Side-chain swaps in a nanobody against a GFA family protein

A glutamate on one of the target's strands stood out in the binding site, meeting a tyrosine from one nanobody loop and an arginine from another. The target was a GFA family protein from Hyphomicrobiales, and the binder was a 115-residue nanobody. Every structure described here, and the effect of every swap, was computed rather than measured.

Target sequence: MGERLNGRCLCGESRFQARVLKNEADACHCGMCRRWAGGAYVGVEVEDLDFAPGAPLIAYRSSEWAERISCARCGGGLAWRMVDGSMANVPLAVFDPPLDLPLAVEIFIDEKPSGYAFAGSTHKMTGAEVAAAFAGREG

Starting nanobody: QVQLVESGGGLVQAGGSLRLSCAASGFTTEPYLMAWYRQAPGKEREWVAAIYLRSGRTKYADSVKGRFTISRDNAKNTVYLQMNSLKPEDTAVYYCYVRSRGFYWGQGTQVTVSA

Structure prediction before any mutation:
Amino acid sequence: MGERLNGRCLCGESRFQARVLKNEADACHCGMCRRWAGGAYVGVEVEDLDFAPGAPLIAYRSSEWAERISCARCGGGLAWRMVDGSMANVPLAVFDPPLDLPLAVEIFIDEKPSGYAFAGSTHKMTGAEVAAAFAGREG
Amino acid sequence: QVQLVESGGGLVQAGGSLRLSCAASGFTTEPYLMAWYRQAPGKEREWVAAIYLRSGRTKYADSVKGRFTISRDNAKNTVYLQMNSLKPEDTAVYYCYVRSRGFYWGQGTQVTVSA
């Protein structure tokens, strides 16, 4: 998984390349992710996230240290990333061709609504555990 | 149980060099990233450098580019930070950070750069 993979928004106008850091997806249940994604945010950690020239993008600074990037035309979410360059994440579903990766980790499990659950076995972390492990950065 | 053992900190004159090391062990899932962060008195912990263990690619914060080099040994669970051309502004506690399915911090090693 050292290769650059391609991704796009729903309408196809915003395209990107990125390298996947591990062969697993993660889910975030925090309130920001659920409001932004319309449910649990299921994503993949990436490096070298690079949007094609001319991609119509909206970047929303959702915290002091992170921004969320969406297509300005169709509204599709494309990335969450740290502004200091230390971390980036993209929705699993925006890769083209699609990726089929196991869901391995759920974070902010203490903020997950009770009305749904993922069927598979995952490593689970509360918001406090994430904060302790990553100096409180999220976004 | 996960163990991160940092070493190599100390006192050095401005313009000098230090090499930090971090040995990581005890993981039940394979680490995919190792990094260095630092925290100066009265400041937030800040990212310094990272190495992506599968690709070998490295990244650096702008404040250290050209002066610091992150590397790994062939055994793949020990990471080094070579710090050259040190400045007083580099004075901080340096923390090793490792990602696998969990997130892990070392205890930190003090680096002090005197004028």

Residues are numbered sequentially along each chain, not by an antibody scheme. The glutamate was target E45, and its partners were binder Y32 in CDR1 and R99 in CDR3, two of the three variable loops. Binder R57 formed salt bridges with target E47 and D48, as did binder R101 with target E24. In the framework, binder W47 lay against the target loop from D84 to S86, and binder W105 against target A133 and F134. Each variant carried one swap in the binder, made on the running best.

1. Y97H changed a tyrosine at the base of CDR3 that only grazed target A133 and F134. Predicted binding was stronger than for the starting design, and this variant became the running best. The histidine made no steady target contact, but binder R99 gained a hydrogen bond to the backbone of target S86, and binder F103 packed against target M87. The smaller ring may have let neighbouring residues settle closer to the target.

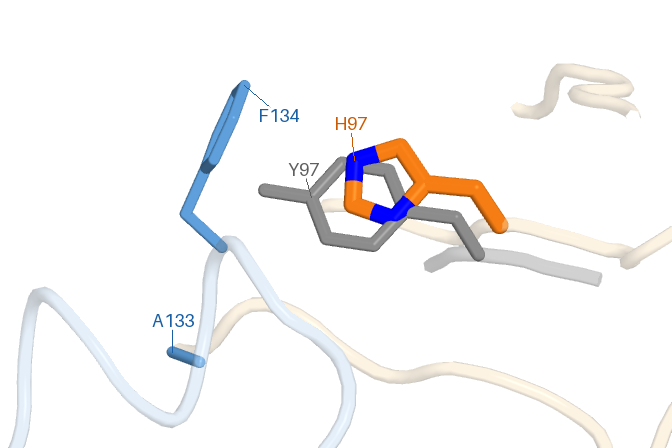
Y97H is shown with target A133 and F134, with the old side chain in gray, the new one in orange and target residues in blue. Throughout, dashed lines are the polar contacts of just the one model drawn; the discussion ignores those that don't recur across predictions.

2. G102N added a side chain to a CDR3 glycine that had no steady contact with the target. The computed outcome was essentially no change in binding, and the glycine stayed. The asparagine rested against target M125, but a polar amide probably gained little from lying on a methionine.

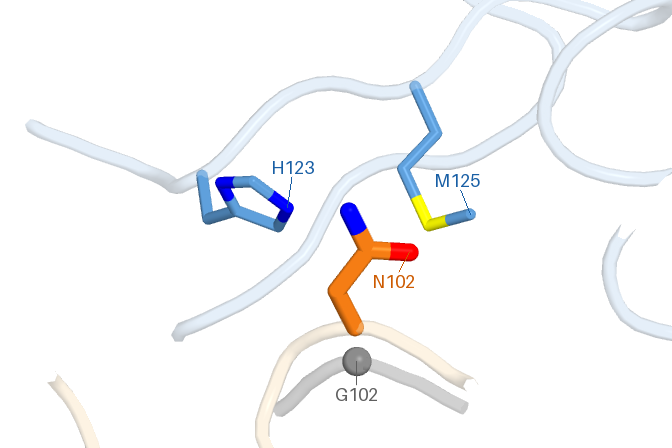
G102N is shown with target H123 and M125.

3. S100A removed the hydroxyl from a CDR3 serine that brushed target K22. Binding was expected to be neither stronger nor weaker, so the swap was not kept. Alanine brushed K22 in the same way, and binder R45 picked up a contact with target A135. The hydroxyl appeared dispensable.

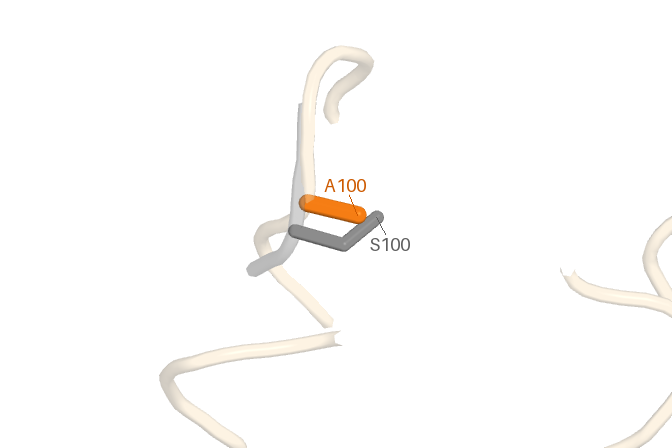
S100A is shown, with no target residue close enough to be drawn.

4. S55H replaced a CDR2 serine that hydrogen-bonded to target E47. The predicted verdict was weaker binding, and serine was retained. Histidine also hydrogen-bonded to E47, so the contacts did not explain the decline, although the larger ring may have been harder to accommodate.

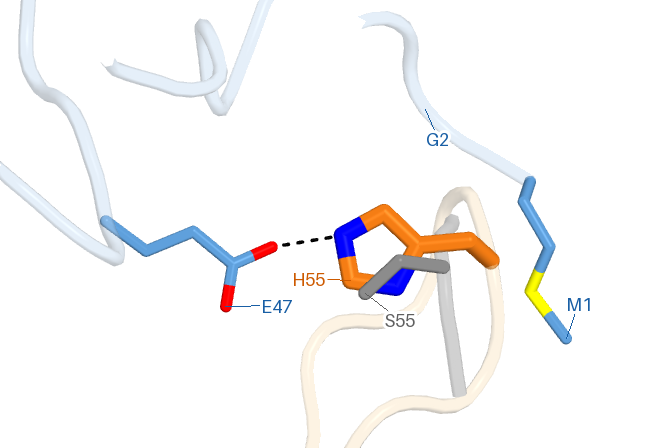
S55H is shown with target M1, G2 and E47.

5. F103I exchanged a CDR3 phenylalanine that lay against target M87 and A133. According to the prediction, the variant held the target less well, and it was set aside. Isoleucine touched A133 and F134 but not M87, and binder R99 lost its hydrogen bond to target S86. The shorter, branched side chain apparently could not span the same surface as the ring.

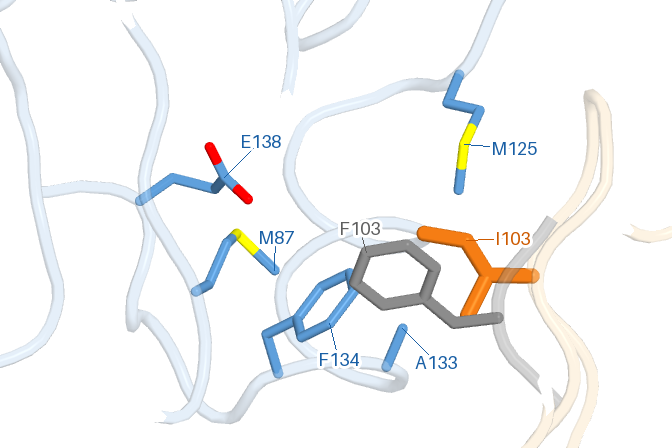
F103I is shown with target M87, M125, A133 and F134.

6. S100Y put an aromatic ring in place of the serine that lightly touched target K22. Predicted binding fell far below that of the running best, which was retained. No reliable bound arrangement emerged, so the new contacts could not be read. Since alanine had been tolerated, bulk was the likely difficulty, perhaps through its effect on the shape of CDR3.

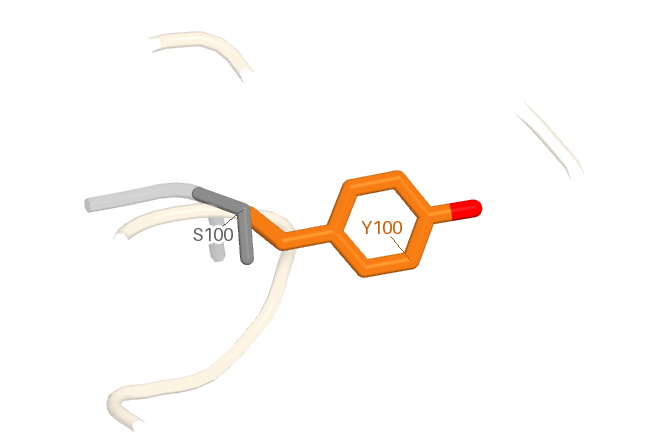
S100Y is shown, with no target residue near enough to appear.

7. Y52F removed the hydroxyl from a CDR2 tyrosine that packed against target L21 and E47. The modelled outcome was a decline in binding, and tyrosine stayed. Phenylalanine kept both contacts, and binder R45 reached target A135, so no lost contact accounted for the result. A ring with a polar tip may simply have been the better neighbour for a charged glutamate.

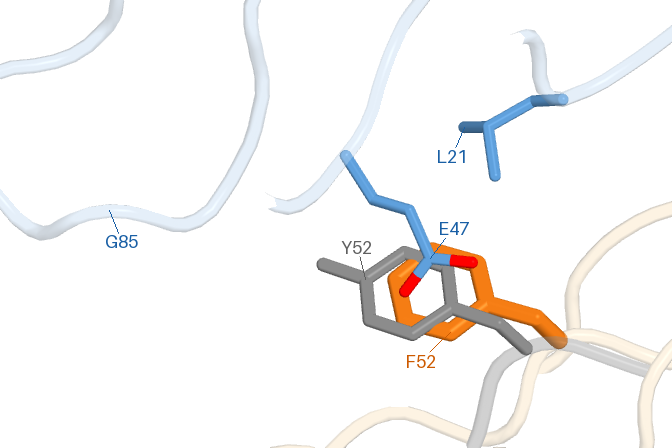
Y52F is shown with target L21, E47 and G85.

8. R101G stripped the side chain from a CDR3 arginine that formed a salt bridge with target E24 and leaned on target V105. Binding was expected to weaken, and the swap was dropped. Glycine only skimmed target V105 and H123. Losing the charge pair and the packing probably explained the cost, though a more flexible loop could also have contributed.

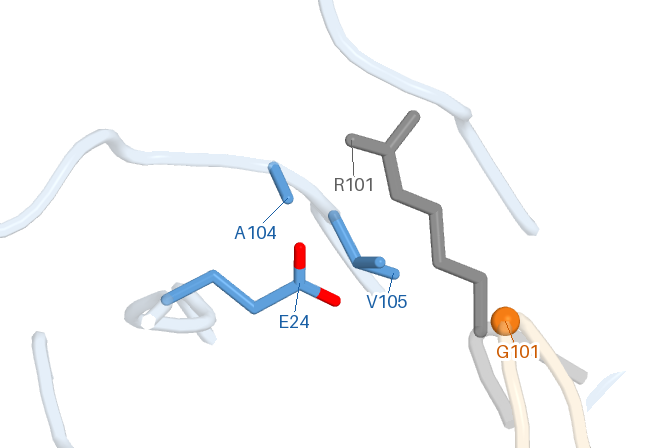
R101G is shown with target E24, A104 and V105.

9. F103L placed leucine where the phenylalanine ring met target M87 and A133. The computed verdict was poorer binding, so the running best stood. Leucine touched target M125, A133 and F134, while binder R101 added packing against target E24 and A104. Like isoleucine, however, it missed M87, which suggested that the ring's reach mattered more than hydrophobicity alone.

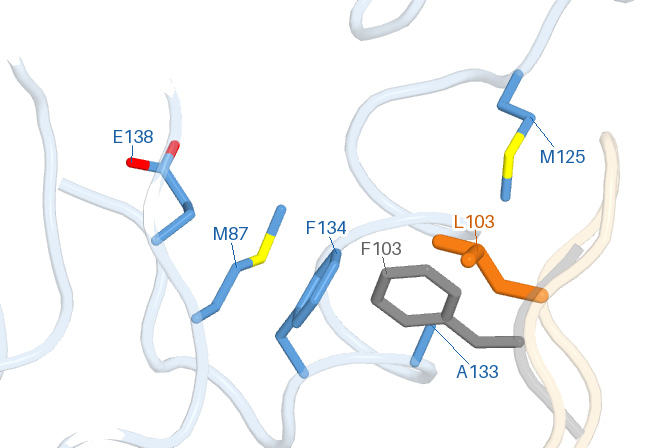
F103L is shown with target M87, M125, A133 and F134.

10. R54Y replaced a CDR2 arginine that lay along target M1 and K22. The prediction made this variant far worse at holding the target, and it was discarded. Its placement on the target was too uncertain to interpret. A rigid ring may have been unable to follow the surface as the long, flexible arginine had.

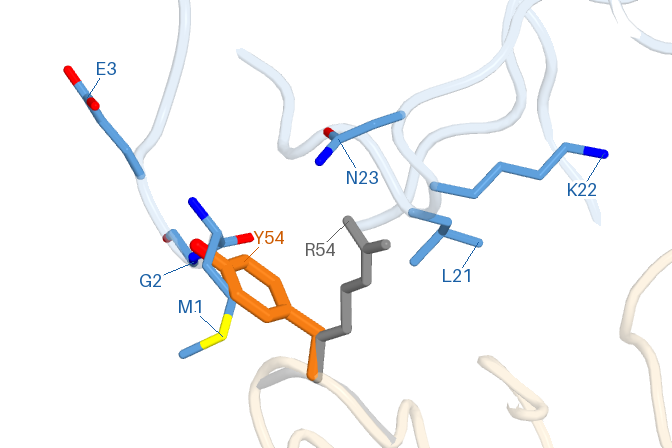
R54Y is shown laid onto the earlier design's pose, with target M1, G2, K22 and N23 among the residues drawn.

11. Y32F took the hydroxyl from the CDR1 tyrosine that packed against target L21, K22 and E45 and hydrogen-bonded to E45. Predicted binding was far weaker than for the running best, so tyrosine remained. The variant had no dependable bound pose. Because only the hydroxyl had been removed, its hydrogen bond to E45 was probably an anchor of the interface.

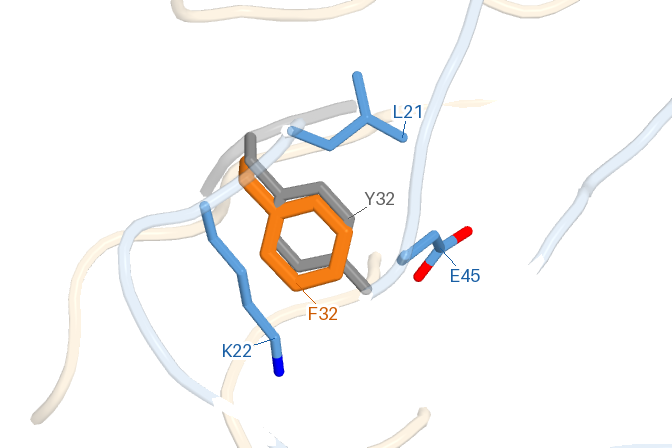
Y32F is shown with target L21, K22 and E45.

12. S55F put a nonpolar ring in place of the serine bonded to target E47. The calculated outcome was a decline in binding, and the swap was not adopted. Phenylalanine lay against target G2 and could not hydrogen-bond to E47. Binder E44 gained packing on target W65, and binder R54 a hydrogen bond to the backbone of target V20, but these apparently did not compensate for losing a small polar residue.

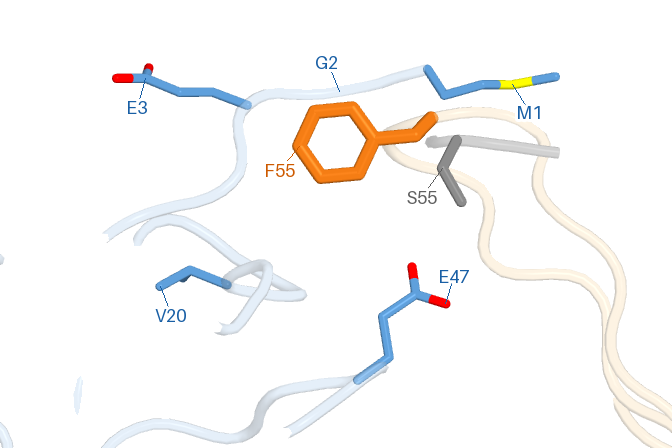
S55F is shown with target G2, V20 and E47 among the nearby residues.

13. L33V shortened a CDR1 leucine that had no steady target contact. Binding was expected to be far stronger, and the variant became the running best, now carrying H97 and V33. Valine just reached target L21, binder E44 packed against target W65, and binder R99 lost its hydrogen bond to target S86. These modest changes did not explain so large a gain. One possibility was that the compact, β-branched valine steadied the backbone next to binder Y32.

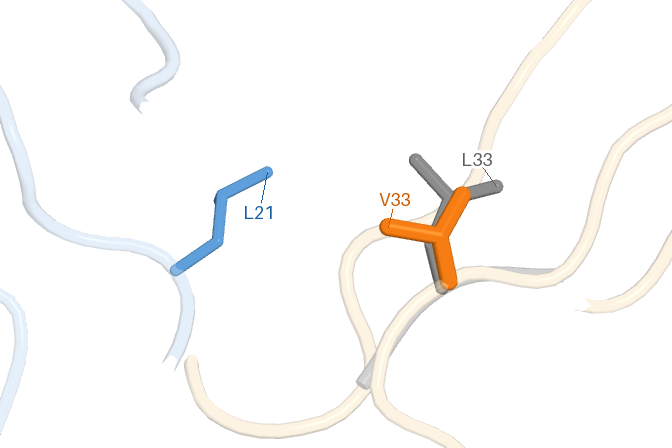
L33V is shown with target L21.

14. Y32I substituted an aliphatic side chain for the tyrosine that rested on target L21 and K22 and bonded to target E45. The predicted verdict was much weaker binding, and the running best was unchanged. Again the complex could not be modelled with confidence. Isoleucine, like phenylalanine, offered E45 no side-chain hydrogen bond, which strengthened the inference that hydrophobic packing was insufficient here.

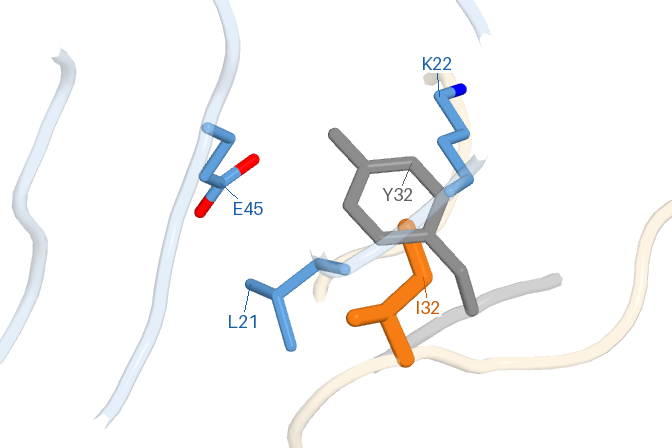
Y32I is shown with target L21, K22 and E45.

15. Y52R introduced a positive charge where the tyrosine packed against target L21 and E47. According to the prediction, the variant held the target far less well, and it was not carried forward. Arginine kept that packing and formed a salt bridge with E47, while binder R45 touched target A135. However, binder S55 lost its hydrogen bond to E47, and binder R54 lost its contacts with target K22 and N23. The new charge pair seemed to come at the expense of the rest of CDR2.

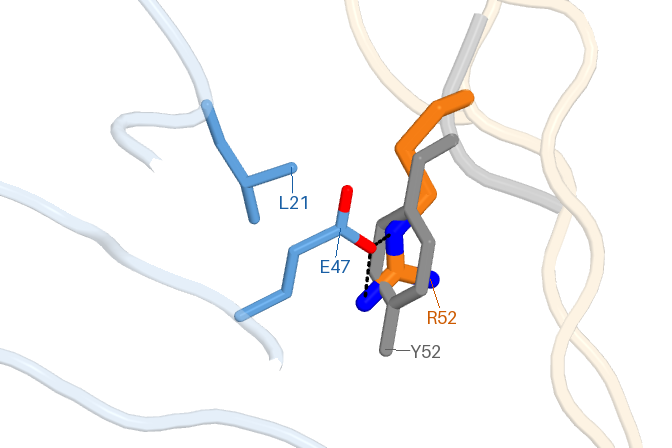
Y52R is shown with target L21 and E47.

16. S55R put a long, charged side chain in place of the serine that bonded to target E47. Computed binding was far below that of the running best, so serine stayed. Arginine formed salt bridges with target E47 and D48 and packed on target G2 and R19, bringing like charges together at R19. Binder R45 gained contact with target A135, but binder R57 lost its packing on R19, as did binder K59 on target G85. With histidine and phenylalanine also disfavored, size was the likely common problem, perhaps compounded here by repulsion.

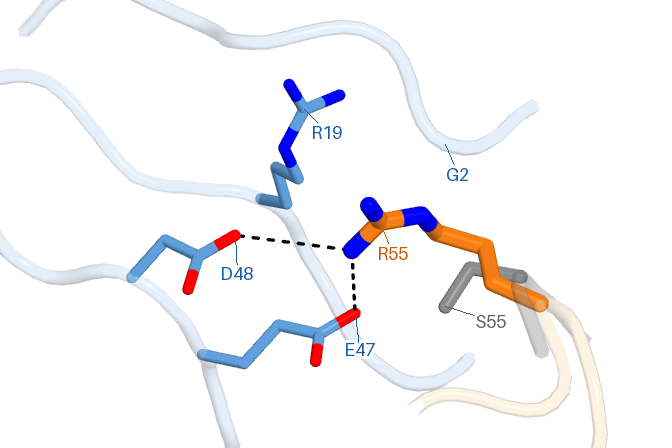
S55R is shown with target G2, R19, E47 and D48.

17. G102L gave a hydrophobic side chain to the CDR3 glycine, which still had no steady target contact. The predicted outcome was an improvement in binding, and the swap was kept. Leucine packed against target H123, and binder R99 regained its hydrogen bond to the backbone of target S86, although binder W105 lost its packing on target A133. A nonpolar side chain probably suited this surface better than asparagine had, though asparagine was tried before L33V was in place.

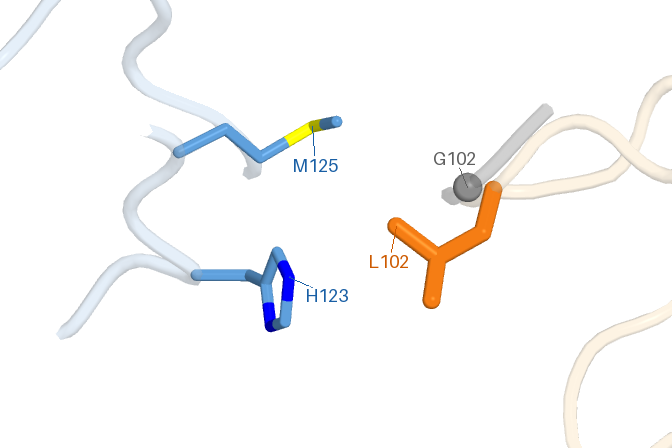
G102L is shown with target H123 and M125.

This last variant was the best design overall, combining L33V, Y97H and G102L. Its interface was modelled with confidence, and its predicted binding was far stronger than that of the starting nanobody.

Final nanobody: QVQLVESGGGLVQAGGSLRLSCAASGFTTEPYVMAWYRQAPGKEREWVAAIYLRSGRTKYADSVKGRFTISRDNAKNTVYLQMNSLKPEDTAVYYCHVRSRLFYWGQGTQVTVSA

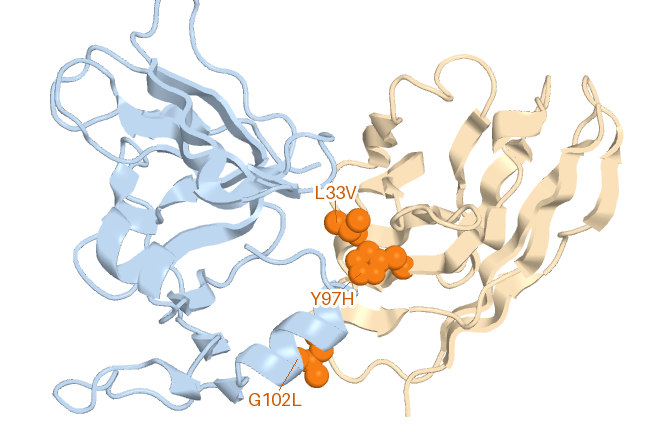
The whole final complex is shown with the target in pale blue, the binder in pale orange and the side chains that differ from the start as orange spheres.

Against this target, the predictions favored specific partners for the acidic residues: a tyrosine at binder position 32 to hydrogen-bond with target E45, a tyrosine at 52 and a small serine at 55 beside target E47, and an arginine at 101 for target E24. They also preferred arginine to tyrosine at binder 54, near target V20 and N23. Binder R57 and R99 supplied further salt bridges, and W47 and W105 supplied packing, but none of these was varied.

On the less polar side of the site, the predictions favored phenylalanine at binder 103, reaching from target M87 to A133, and leucine at 102 against target H123. Valine at binder 33 and histidine at 97 were preferred despite little direct contact, probably because they helped position their neighbours. The changes to avoid were loss of either tyrosine hydroxyl, bulk at 55 or 100, isoleucine or leucine at 103, and extra arginines around target E47, where new salt bridges came with the loss of existing contacts and much weaker predicted binding.